Q: The target is Factor VIII intron 22 protein, or a portion of it, with this sequence: MEFNSDKCEEMNKPGEASVHFQRAAELQSQVPIECLLSLGKVATCKIITRDYDGALAVFTEMQLLAQEKGLQVQGTCTPVGAFMDVIARCEVSRVLLLMLLQPPPQKLLPEHAQTLEKYDWESFDSHSQVNYLPENVFLLLQSVVMACQEKDLESLKVLQVELWPLLTPEQNHLLHLVLQEVLAPSGRGV

The starting design is a 65-residue minibinder: NNLTPEELAESIREGLIRARKVFNMRVQLAFIRFGNGKISEAELAQAVADEAARLERRAREILAQ

Backbone model:
Amino acid sequence: MEFNSDKCEEMNKPGEASVHFQRAAELQSQVPIECLLSLGKVATCKIITRDYDGALAVFTEMQLLAQEKGLQVQGTCTPVGAFMDVIARCEVSRVLLLMLLQPPPQKLLPEHAQTLEKYDWESFDSHSQVNYLPENVFLLLQSVVMACQEKDLESLKVLQVELWPLLTPEQNHLLHLVLQEVLAPSGRGV
Amino acid sequence: NNLTPEELAESIREGLIRARKVFNMRVQLAFIRFGNGKISEAELAQAVADEAARLERRAREILAQ
């Protein structure tokens, strides 16, 4: 009883867990990579609670912080690759969340518009702006953005298969939600 | 719908540009799958032919509006 009770106190409610992870991130401001890991848990909790606008905001904050701190801590014992991994996670997750939320042009924040411009088909030198993504991930994600714009469910199903081994379980969940939104627009999140 | 001639011409032009972009994207996806060993050379050729036919059908639809 007592032993099992102690194990059951941990992380039972994602909304409450989000608050605890947010406070942890604030206390970790002097250790950037640990702060980012805590924010990553906040973002996960927001996805679980279907707060997709909130998750998008957290990933956007994370990406800006990781890009800023990654340059500042280069040459320290903190691995540069860890910051690149955070940036890559945030980029993919933000694109998928934007495809899920489908904000109208008047609600599309400048930072989100700048992100989506990188995936515009025929944009000059687009992949160089996201060099933290493998080229195959970038091209497939670019195709997801186009397929969503065209409501091309046939292509989205193929893209989901090709992306499956390249994405995290959380990202694959987001992509599944994107496909469901294209198939049967519900106004979810709006 | 009551589009002006200028609005209709622009709608047609934009539609054809988008249709070509979709064709290019789908052909690129087929080449990626071929390079990954997911489809054969014959399947790639068929996929390209299918996408060309889809583009032609879509172009006819846009021009008929």
């Amino acid at each position: 009883m007592e032993f099992n009770s102690d194990k059951c106190e941990e992380m039972n409610k994602p909304g409450e867990a989000s608050v605890h992870f947010q406070r942890a991130a604030e206390l970790q401001s002097q250790v950037p990579i640990e702060c980012l890991l805590s924010l990553g848990k906040v973002a996960t909790c927001k996805i679980i609670t279907r707060d997709y606008d909130g998750a998008l905001a957290v990933f956007t904050e994370m990406q800006l912080l990781a890009q800023e701190k990654g340059l500042q801590v280069q040459g320290t014992c903190t691995p540069v690759g860890a910051f690149m991994d955070v940036i890559a996670r945030c980029e993919v997750s933000r694109v998928l969340l934007l495809m899920l939320l489908q904000p109208p042009p008047q609600k599309l924040l400048p930072e989100h518009a700048q992100t989506l411009e990188k995936y515009d088909w025929e944009s000059f030198d687009s992949h160089s702006q996201v060099n933290y993504l493998p080229e195959n991930v970038f091209l497939l994600l670019q195709s997801v953005v186009m397929a969503c714009q065209e409501k091309d469910l046939e292509s989205l199903k193929v893209l989901q298969v090709e992306l499956w081994p390249l994405l995290t379980p959380e990202q694959n969940h987001l992509l599944h939600l994107v496909l469901q939104e294209v198939l049967a627009p519900s106004g979810r999140g709006v | 719908n009551n589009l002006t001639p200028e609005e209709l011409a622009e709608s047609i032009r934009e539609g054809l540009i988008r249709a070509r972009k979709v064709f290019n994207m789908r052909v690129q996806l087929a080449f990626i799958r071929f390079g990954n060993g997911k489809i054969s050379e014959a399947e790639l050729a068929q996929a390209v032919a299918d996408e060309a036919a889809r583009l032609e059908r879509r172009a006819r639809e846009i021009l008929a509006q």

How does it sit on the target?

A: All structures and binding effects here are predicted, and none is measured. The binder lays its first helix across a largely helical patch of the target, whose residues are the ones numbered above 100. Lys21, Asn24, Met25 and Gln28 gather around the target's Trp121. Lys21, Val22 and Met25 meet Met146, while Leu29 rests against Val158 and Leu159. Salt bridges link Arg18 to Glu150, Arg26 to Asp152, and both Arg33 and the loop residue Lys38 to Glu162.

Q: True or false: with Val22 to Phe and Lys38 to Leu, the binder is predicted to bind less well than the starting design.

A: True. Val22 fits against Met146 and Glu150, and Lys38 pairs with Glu162, but the variant cannot be placed reliably on the target. The ring may be too bulky, and leucine cannot form a salt bridge, so either edit could be responsible. The starting design remains the current lead.

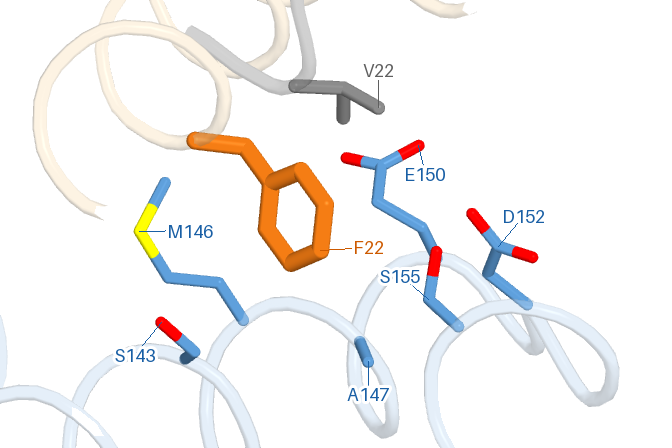
Val22 to Phe, with the old side chain gray, the new one orange, and target residues including Met146, Ala147 and Glu150 blue. The close-ups each come from a single predicted structure, whose polar contacts are dashed; only those that persist from model to model count as bonds in the text.

Q: Is predicted binding diminished in the Arg33 to Gln variant?

A: No, it is about the same. Glutamine at this first-helix position keeps the contact with Val158 but lets go of Glu162. Lys38 also pairs with that glutamate, which may cushion the loss. The edit is not carried forward.

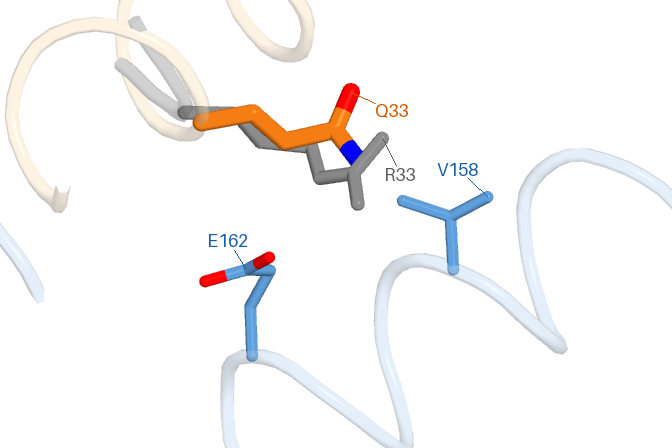
Arg33 to Gln beside the target's Val158 and Glu162.

Q: If we change Arg26 to Ala, do we lose predicted affinity?

A: Yes, it falls. Arg26 reaches from the first helix to form a salt bridge with Asp152 and a hydrogen bond with Ser155. Alanine can do neither, which may be why no dependable bound arrangement emerges.

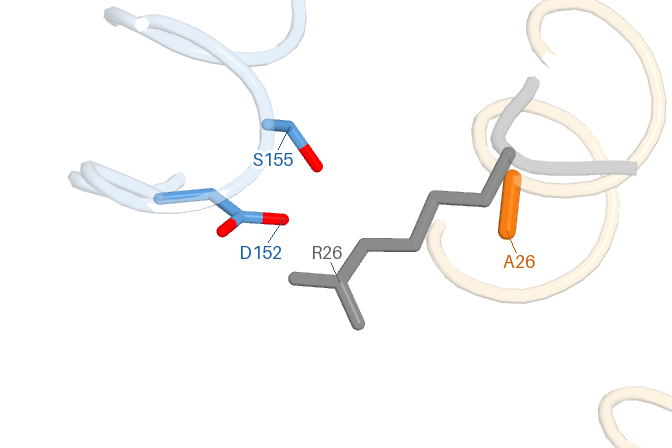
Arg26 to Ala beside the target's Asp152 and Ser155.

Q: Does Asn36 to Asp reduce the binder's modelled hold on the target?

A: Yes, the modelled hold is reduced. Asn36, late in the first helix, only grazes Glu162. The variant's placement is uncertain, but a negative charge beside that glutamate would plausibly repel it.

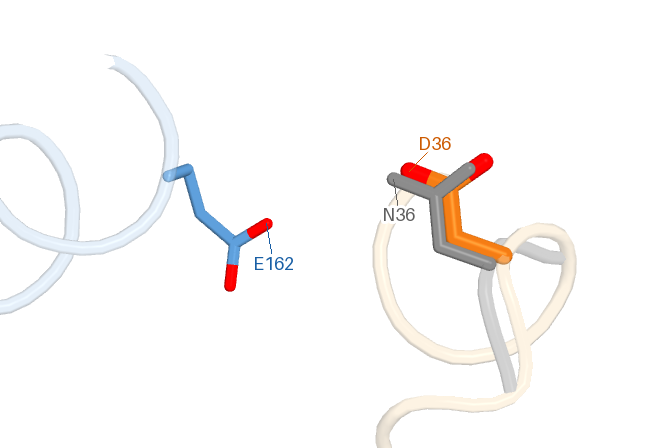
Asn36 to Asp, overlaid on the earlier design's pose, near the target's Glu162.

Q: True or false: Gln28 to Pro weakens predicted binding.

A: True. Gln28 lies against Trp121, and with proline the binder has no clear position on the target. Proline lacks the backbone amide hydrogen that a helix relies on, so it probably distorts the binding helix.

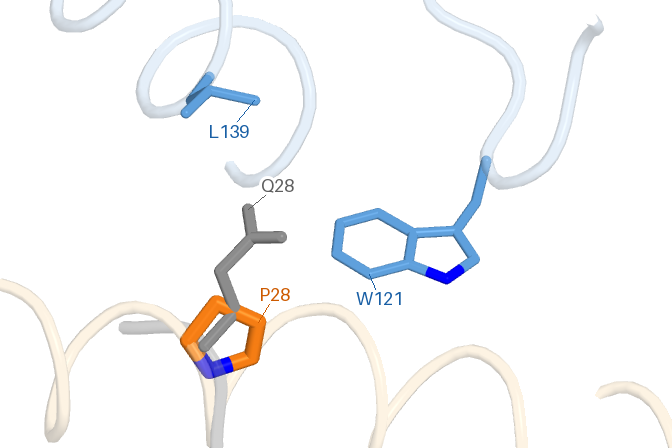
Gln28 to Pro, overlaid on the earlier design's pose, near the target's Trp121 and Leu139.

Q: Is computed binding diminished in the Leu29 to Met variant?

A: Yes, it is diminished. Leu29 meets the hydrophobic pair Val158 and Leu159, whereas the variant yields no trustworthy complex. Methionine is also hydrophobic, but it is longer and unbranched, which suggests that shape matters here.

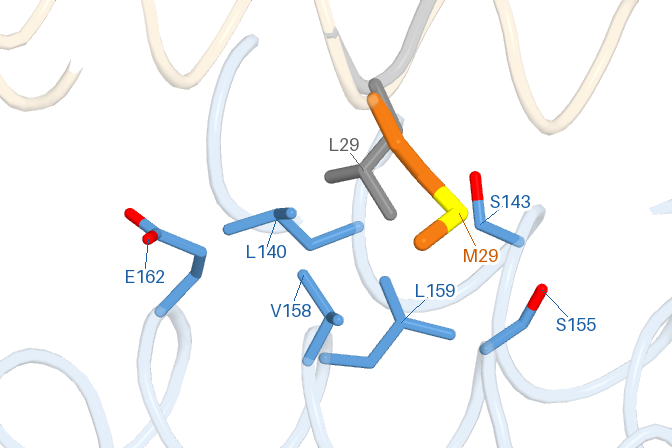
Leu29 to Met among target residues including Leu140, Val158 and Leu159.

Q: If we change Lys21 to Glu and Arg54 to Glu, do we lose affinity in the prediction?

A: No, predicted affinity is roughly kept. Glu21 still lies against Trp121, Glu122 and Met146, although it puts a like charge near Glu122. Position 54, on the second helix, loses only a glancing touch with Glu154. Meanwhile Arg18 gains contact with Met146 and a hydrogen bond to Gln149, possibly offsetting the repulsion. Neither edit is retained.

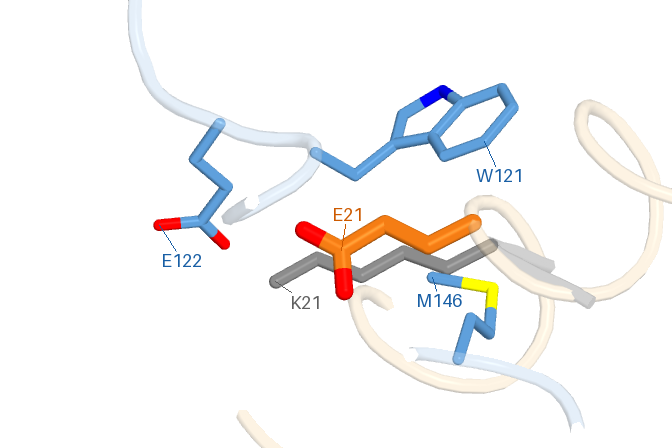
Lys21 to Glu beside the target's Trp121, Glu122 and Met146.

Q: Do Arg26 to Val and Lys38 to Arg together loosen the predicted hold?

A: Yes, they loosen it. Valine cannot reproduce Arg26's links to Asp152 and Ser155, while arginine at 38 preserves the charge that pairs with Glu162. Given the alanine result, position 26 is the likelier cause, but the edits come together and the new contacts are unresolved.

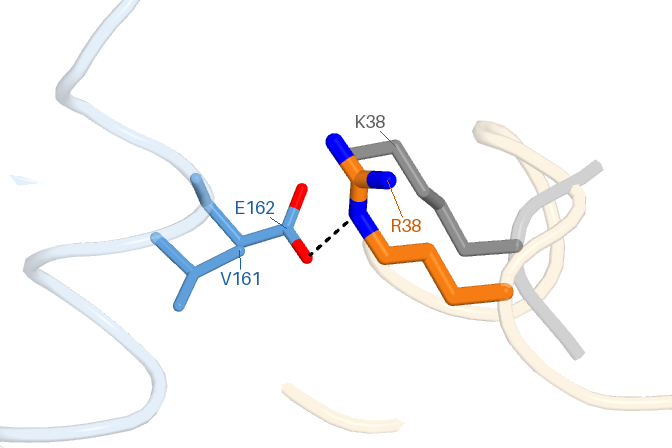
Lys38 to Arg beside the target's Val161 and Glu162.

Q: True or false: with Met25 to Gln, the binder is expected to bind less well than the current lead.

A: True. Met25 sits at the centre of the binding face, against Trp121, Ser143 and Met146, and the variant finds no convincing fit. Glutamine is similar in length, but its polar amide is probably costly to bury in these largely nonpolar surroundings.

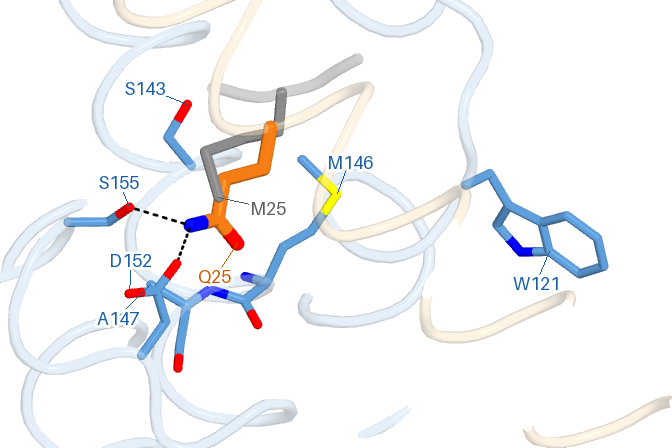
Met25 to Gln among target residues including Trp121, Ser143 and Met146.

Q: Is predicted binding diminished in the Gln28 to Met variant?

A: No, it is essentially unchanged. Methionine stays against Trp121 and extends to Leu139, while Arg18 settles against Glu150. The added packing brings no clear benefit, so the starting design is still the current lead.

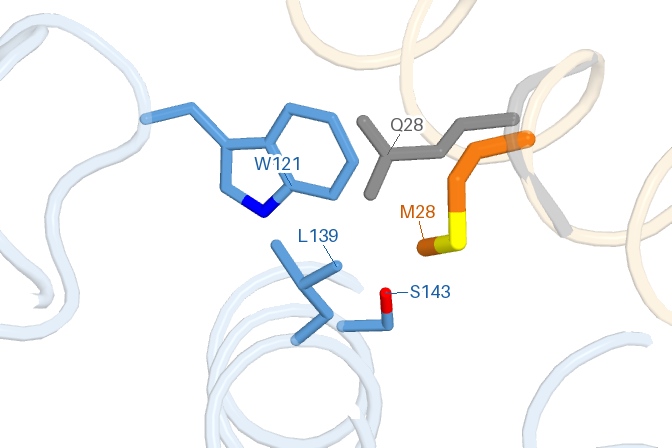
Gln28 to Met beside the target's Trp121, Leu139 and Ser143.

Q: If we change Gln28 to Arg, do we lose computed affinity?

A: No, there is a large predicted gain, and this variant becomes the current lead. Arginine keeps the contact with Trp121 and adds Leu139, as methionine does. It also forms hydrogen bonds to Gln142, Ser143 and the backbone of Leu139. Since similar packing alone makes little difference, these polar links from the tip of a long side chain probably explain the gain.

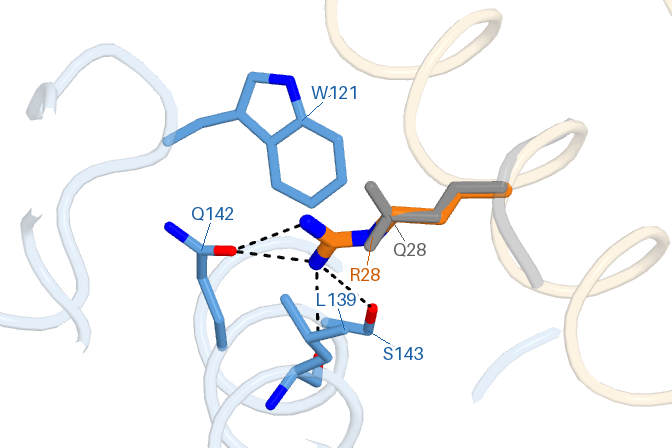
Gln28 to Arg beside the target's Trp121, Leu139, Gln142 and Ser143.

Q: With Arg28 in place, does Leu29 to Val reduce the modelled hold?

A: Yes, greatly. The shorter valine touches Leu159 but no longer reaches Val158. Arg33 also loses Val158, and Arg28 loses its hydrogen bonds to Ser143 and the Leu139 backbone, although Lys38 gains packing against Glu162. With methionine also unfavorable, leucine's particular shape seems to help seat the helix.

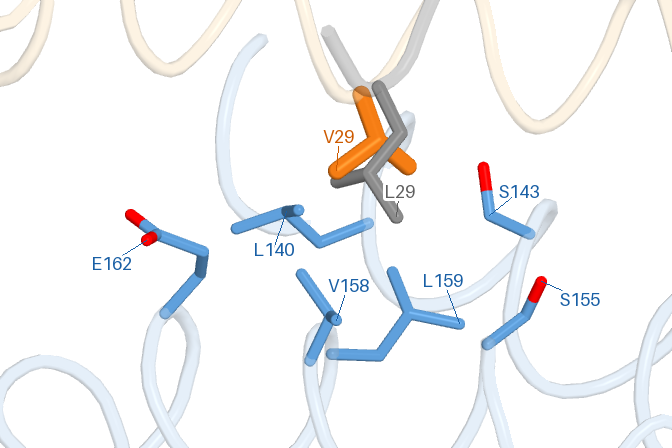
Leu29 to Val among target residues including Ser155, Val158 and Leu159.

Q: True or false: with Asn24 to Ile and Arg26 to Lys, predicted binding falls below that of the current lead.

A: True, and by a wide margin. Ile24 touches Trp121 as asparagine does. Lys26 keeps the salt bridge to Asp152 but lacks the links to Glu154 and Ser155 that arginine makes in the current lead. Met25 loses Ala147, and Arg28 loses its bonds to Ser143 and the Leu139 backbone, while Lys21 gains a salt bridge to Asp120. Lysine's smaller head may substitute poorly for arginine's, but the variant does not isolate either edit.

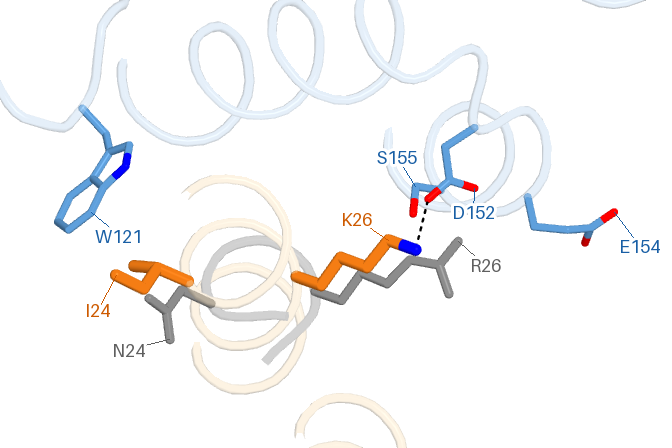
Arg26 to Lys and Asn24 to Ile with the target's Trp121, Asp152, Glu154 and Ser155.

Q: Is computed binding diminished in the Val22 to Arg variant?

A: Yes, sharply. Valine rests against Glu150, whereas arginine merely brushes Glu150 and Asp152, forming no salt bridge despite its complementary charge. The position may need a compact side chain, which would also fit the variant containing Phe22.

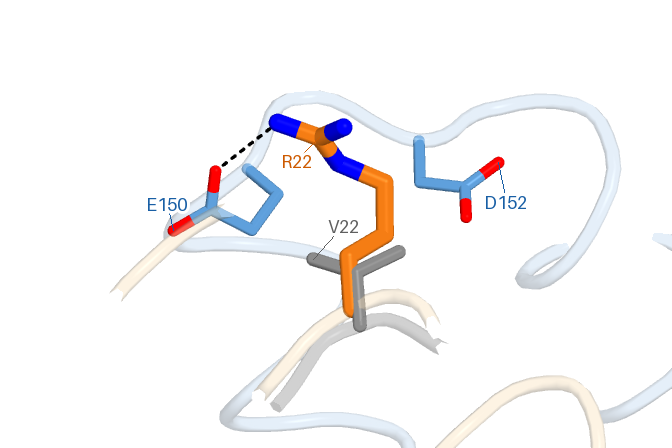
Val22 to Arg beside the target's Glu150 and Asp152.

Q: If we change Arg33 to Gln in the design carrying Arg28, do we lose predicted affinity?

A: Yes, here it falls. Glutamine again keeps Val158 and gives up Glu162. This time Arg26 also loses its hydrogen bond to Ser155, which Leu29 now touches. The helix may sit a little differently, though the contacts do not fully explain the penalty.

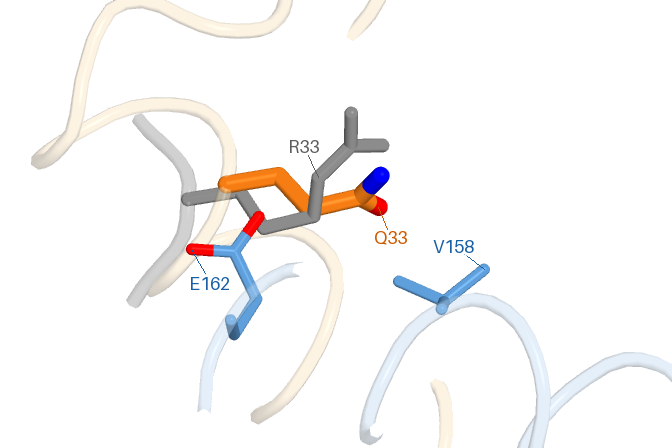
Arg33 to Gln with the target's Val158 and Glu162.

Q: Do Asn24 to Leu and Lys38 to His reduce the modelled hold?

A: No, it becomes firmer, and both edits join Arg28 in the current lead. Leu24 keeps the contact with Trp121, offering the ring a more hydrophobic partner. In the loop, His38 replaces the salt bridge to Glu162 with a hydrogen bond and close packing. Either or both could account for the gain. It comes even though Met25 and Arg26 lose their links to Ser155 and Arg33 loses its salt bridge to Glu162.

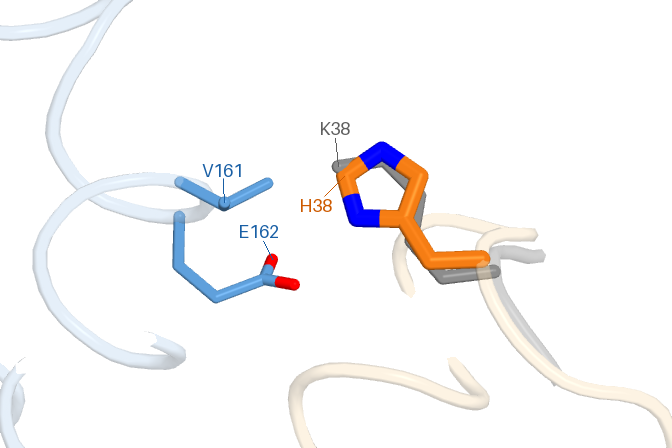
Lys38 to His beside the target's Val161 and Glu162.

Q: True or false: Ala52 to Glu with Arg54 to Lys lowers predicted binding.

A: False; it stays about level. Both positions are on the second helix. Position 52 has no lasting target contact with either side chain. Arg54 forms a salt bridge with Glu154 in the current lead, and lysine only skims that residue, so the bridge appears dispensable. These edits are left behind.

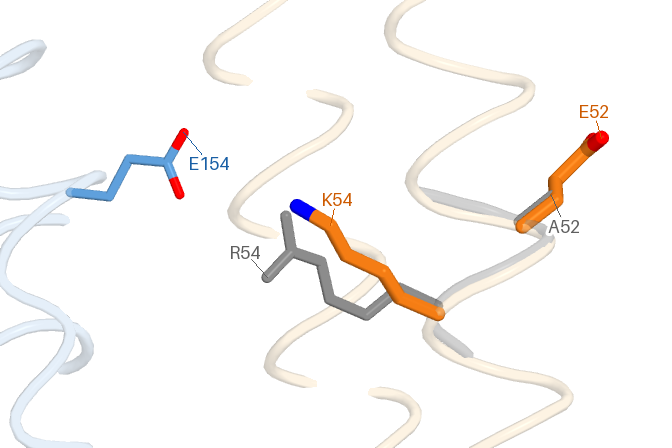
Arg54 to Lys and Ala52 to Glu with the target's Glu154.

Q: Is predicted binding diminished by Arg33 to Gln now that Leu24 and His38 are present?

A: No, it is about the same, and the current lead keeps Arg33. Both side chains lie against Val158 and Glu162. Arginine has no salt bridge to lose in this setting, which may be why glutamine can stand in for it.

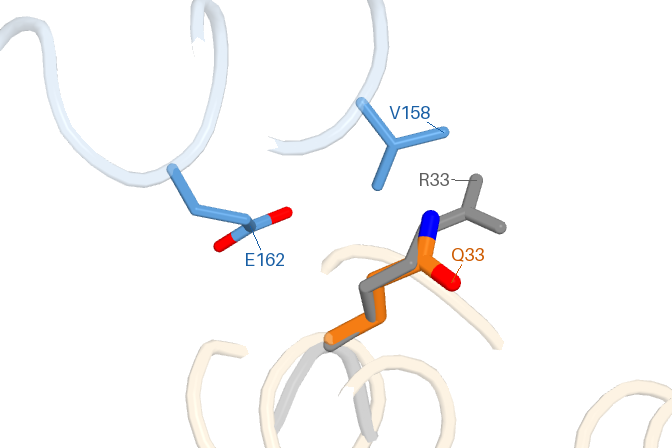
Arg33 to Gln next to the target's Val158 and Glu162.

Q: Which design comes out best overall?

A: The one combining Asn24 to Leu, Gln28 to Arg and Lys38 to His. It is predicted to bind far better than the starting design, with a confidently modelled interface. Its sequence is: NNLTPEELAESIREGLIRARKVFLMRVRLAFIRFGNGHISEAELAQAVADEAARLERRAREILAQ

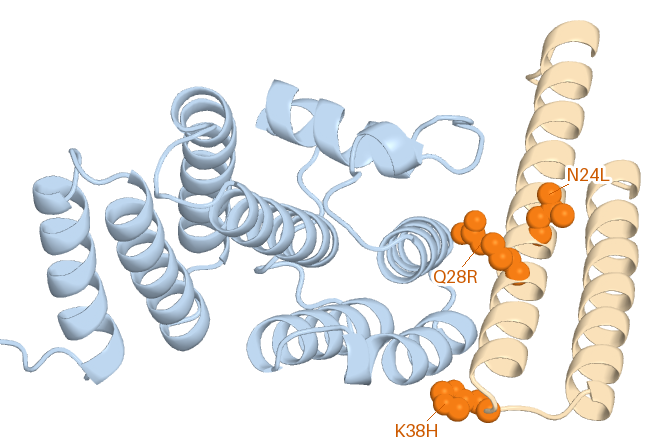
The whole final complex, with the target pale blue, the binder pale orange and side chains that differ from the start as orange spheres.

Q: What does this target want from a binder?

A: The predictions favor a helix with a hydrophobic centre and polar anchors around it. The clearest preference is arginine at 28, lying along Trp121 and Leu139 while hydrogen bonding to Gln142, Ser143 and the Leu139 backbone. They also favor compact valine at 22, methionine at 25, leucine at 29, and arginine at 26 facing Asp152. Leucine at 24 and histidine at 38 are favored as a pair. Positions 21, 52 and 54 tolerate the paired edits tried, while tolerance at 33 depends on the surrounding design.

They argue against proline within the binding helix, bulk at 22, a polar residue at 25, a shorter side chain at 26, a different hydrophobic shape at 29, and a negative charge at 36 beside the target's Glu162.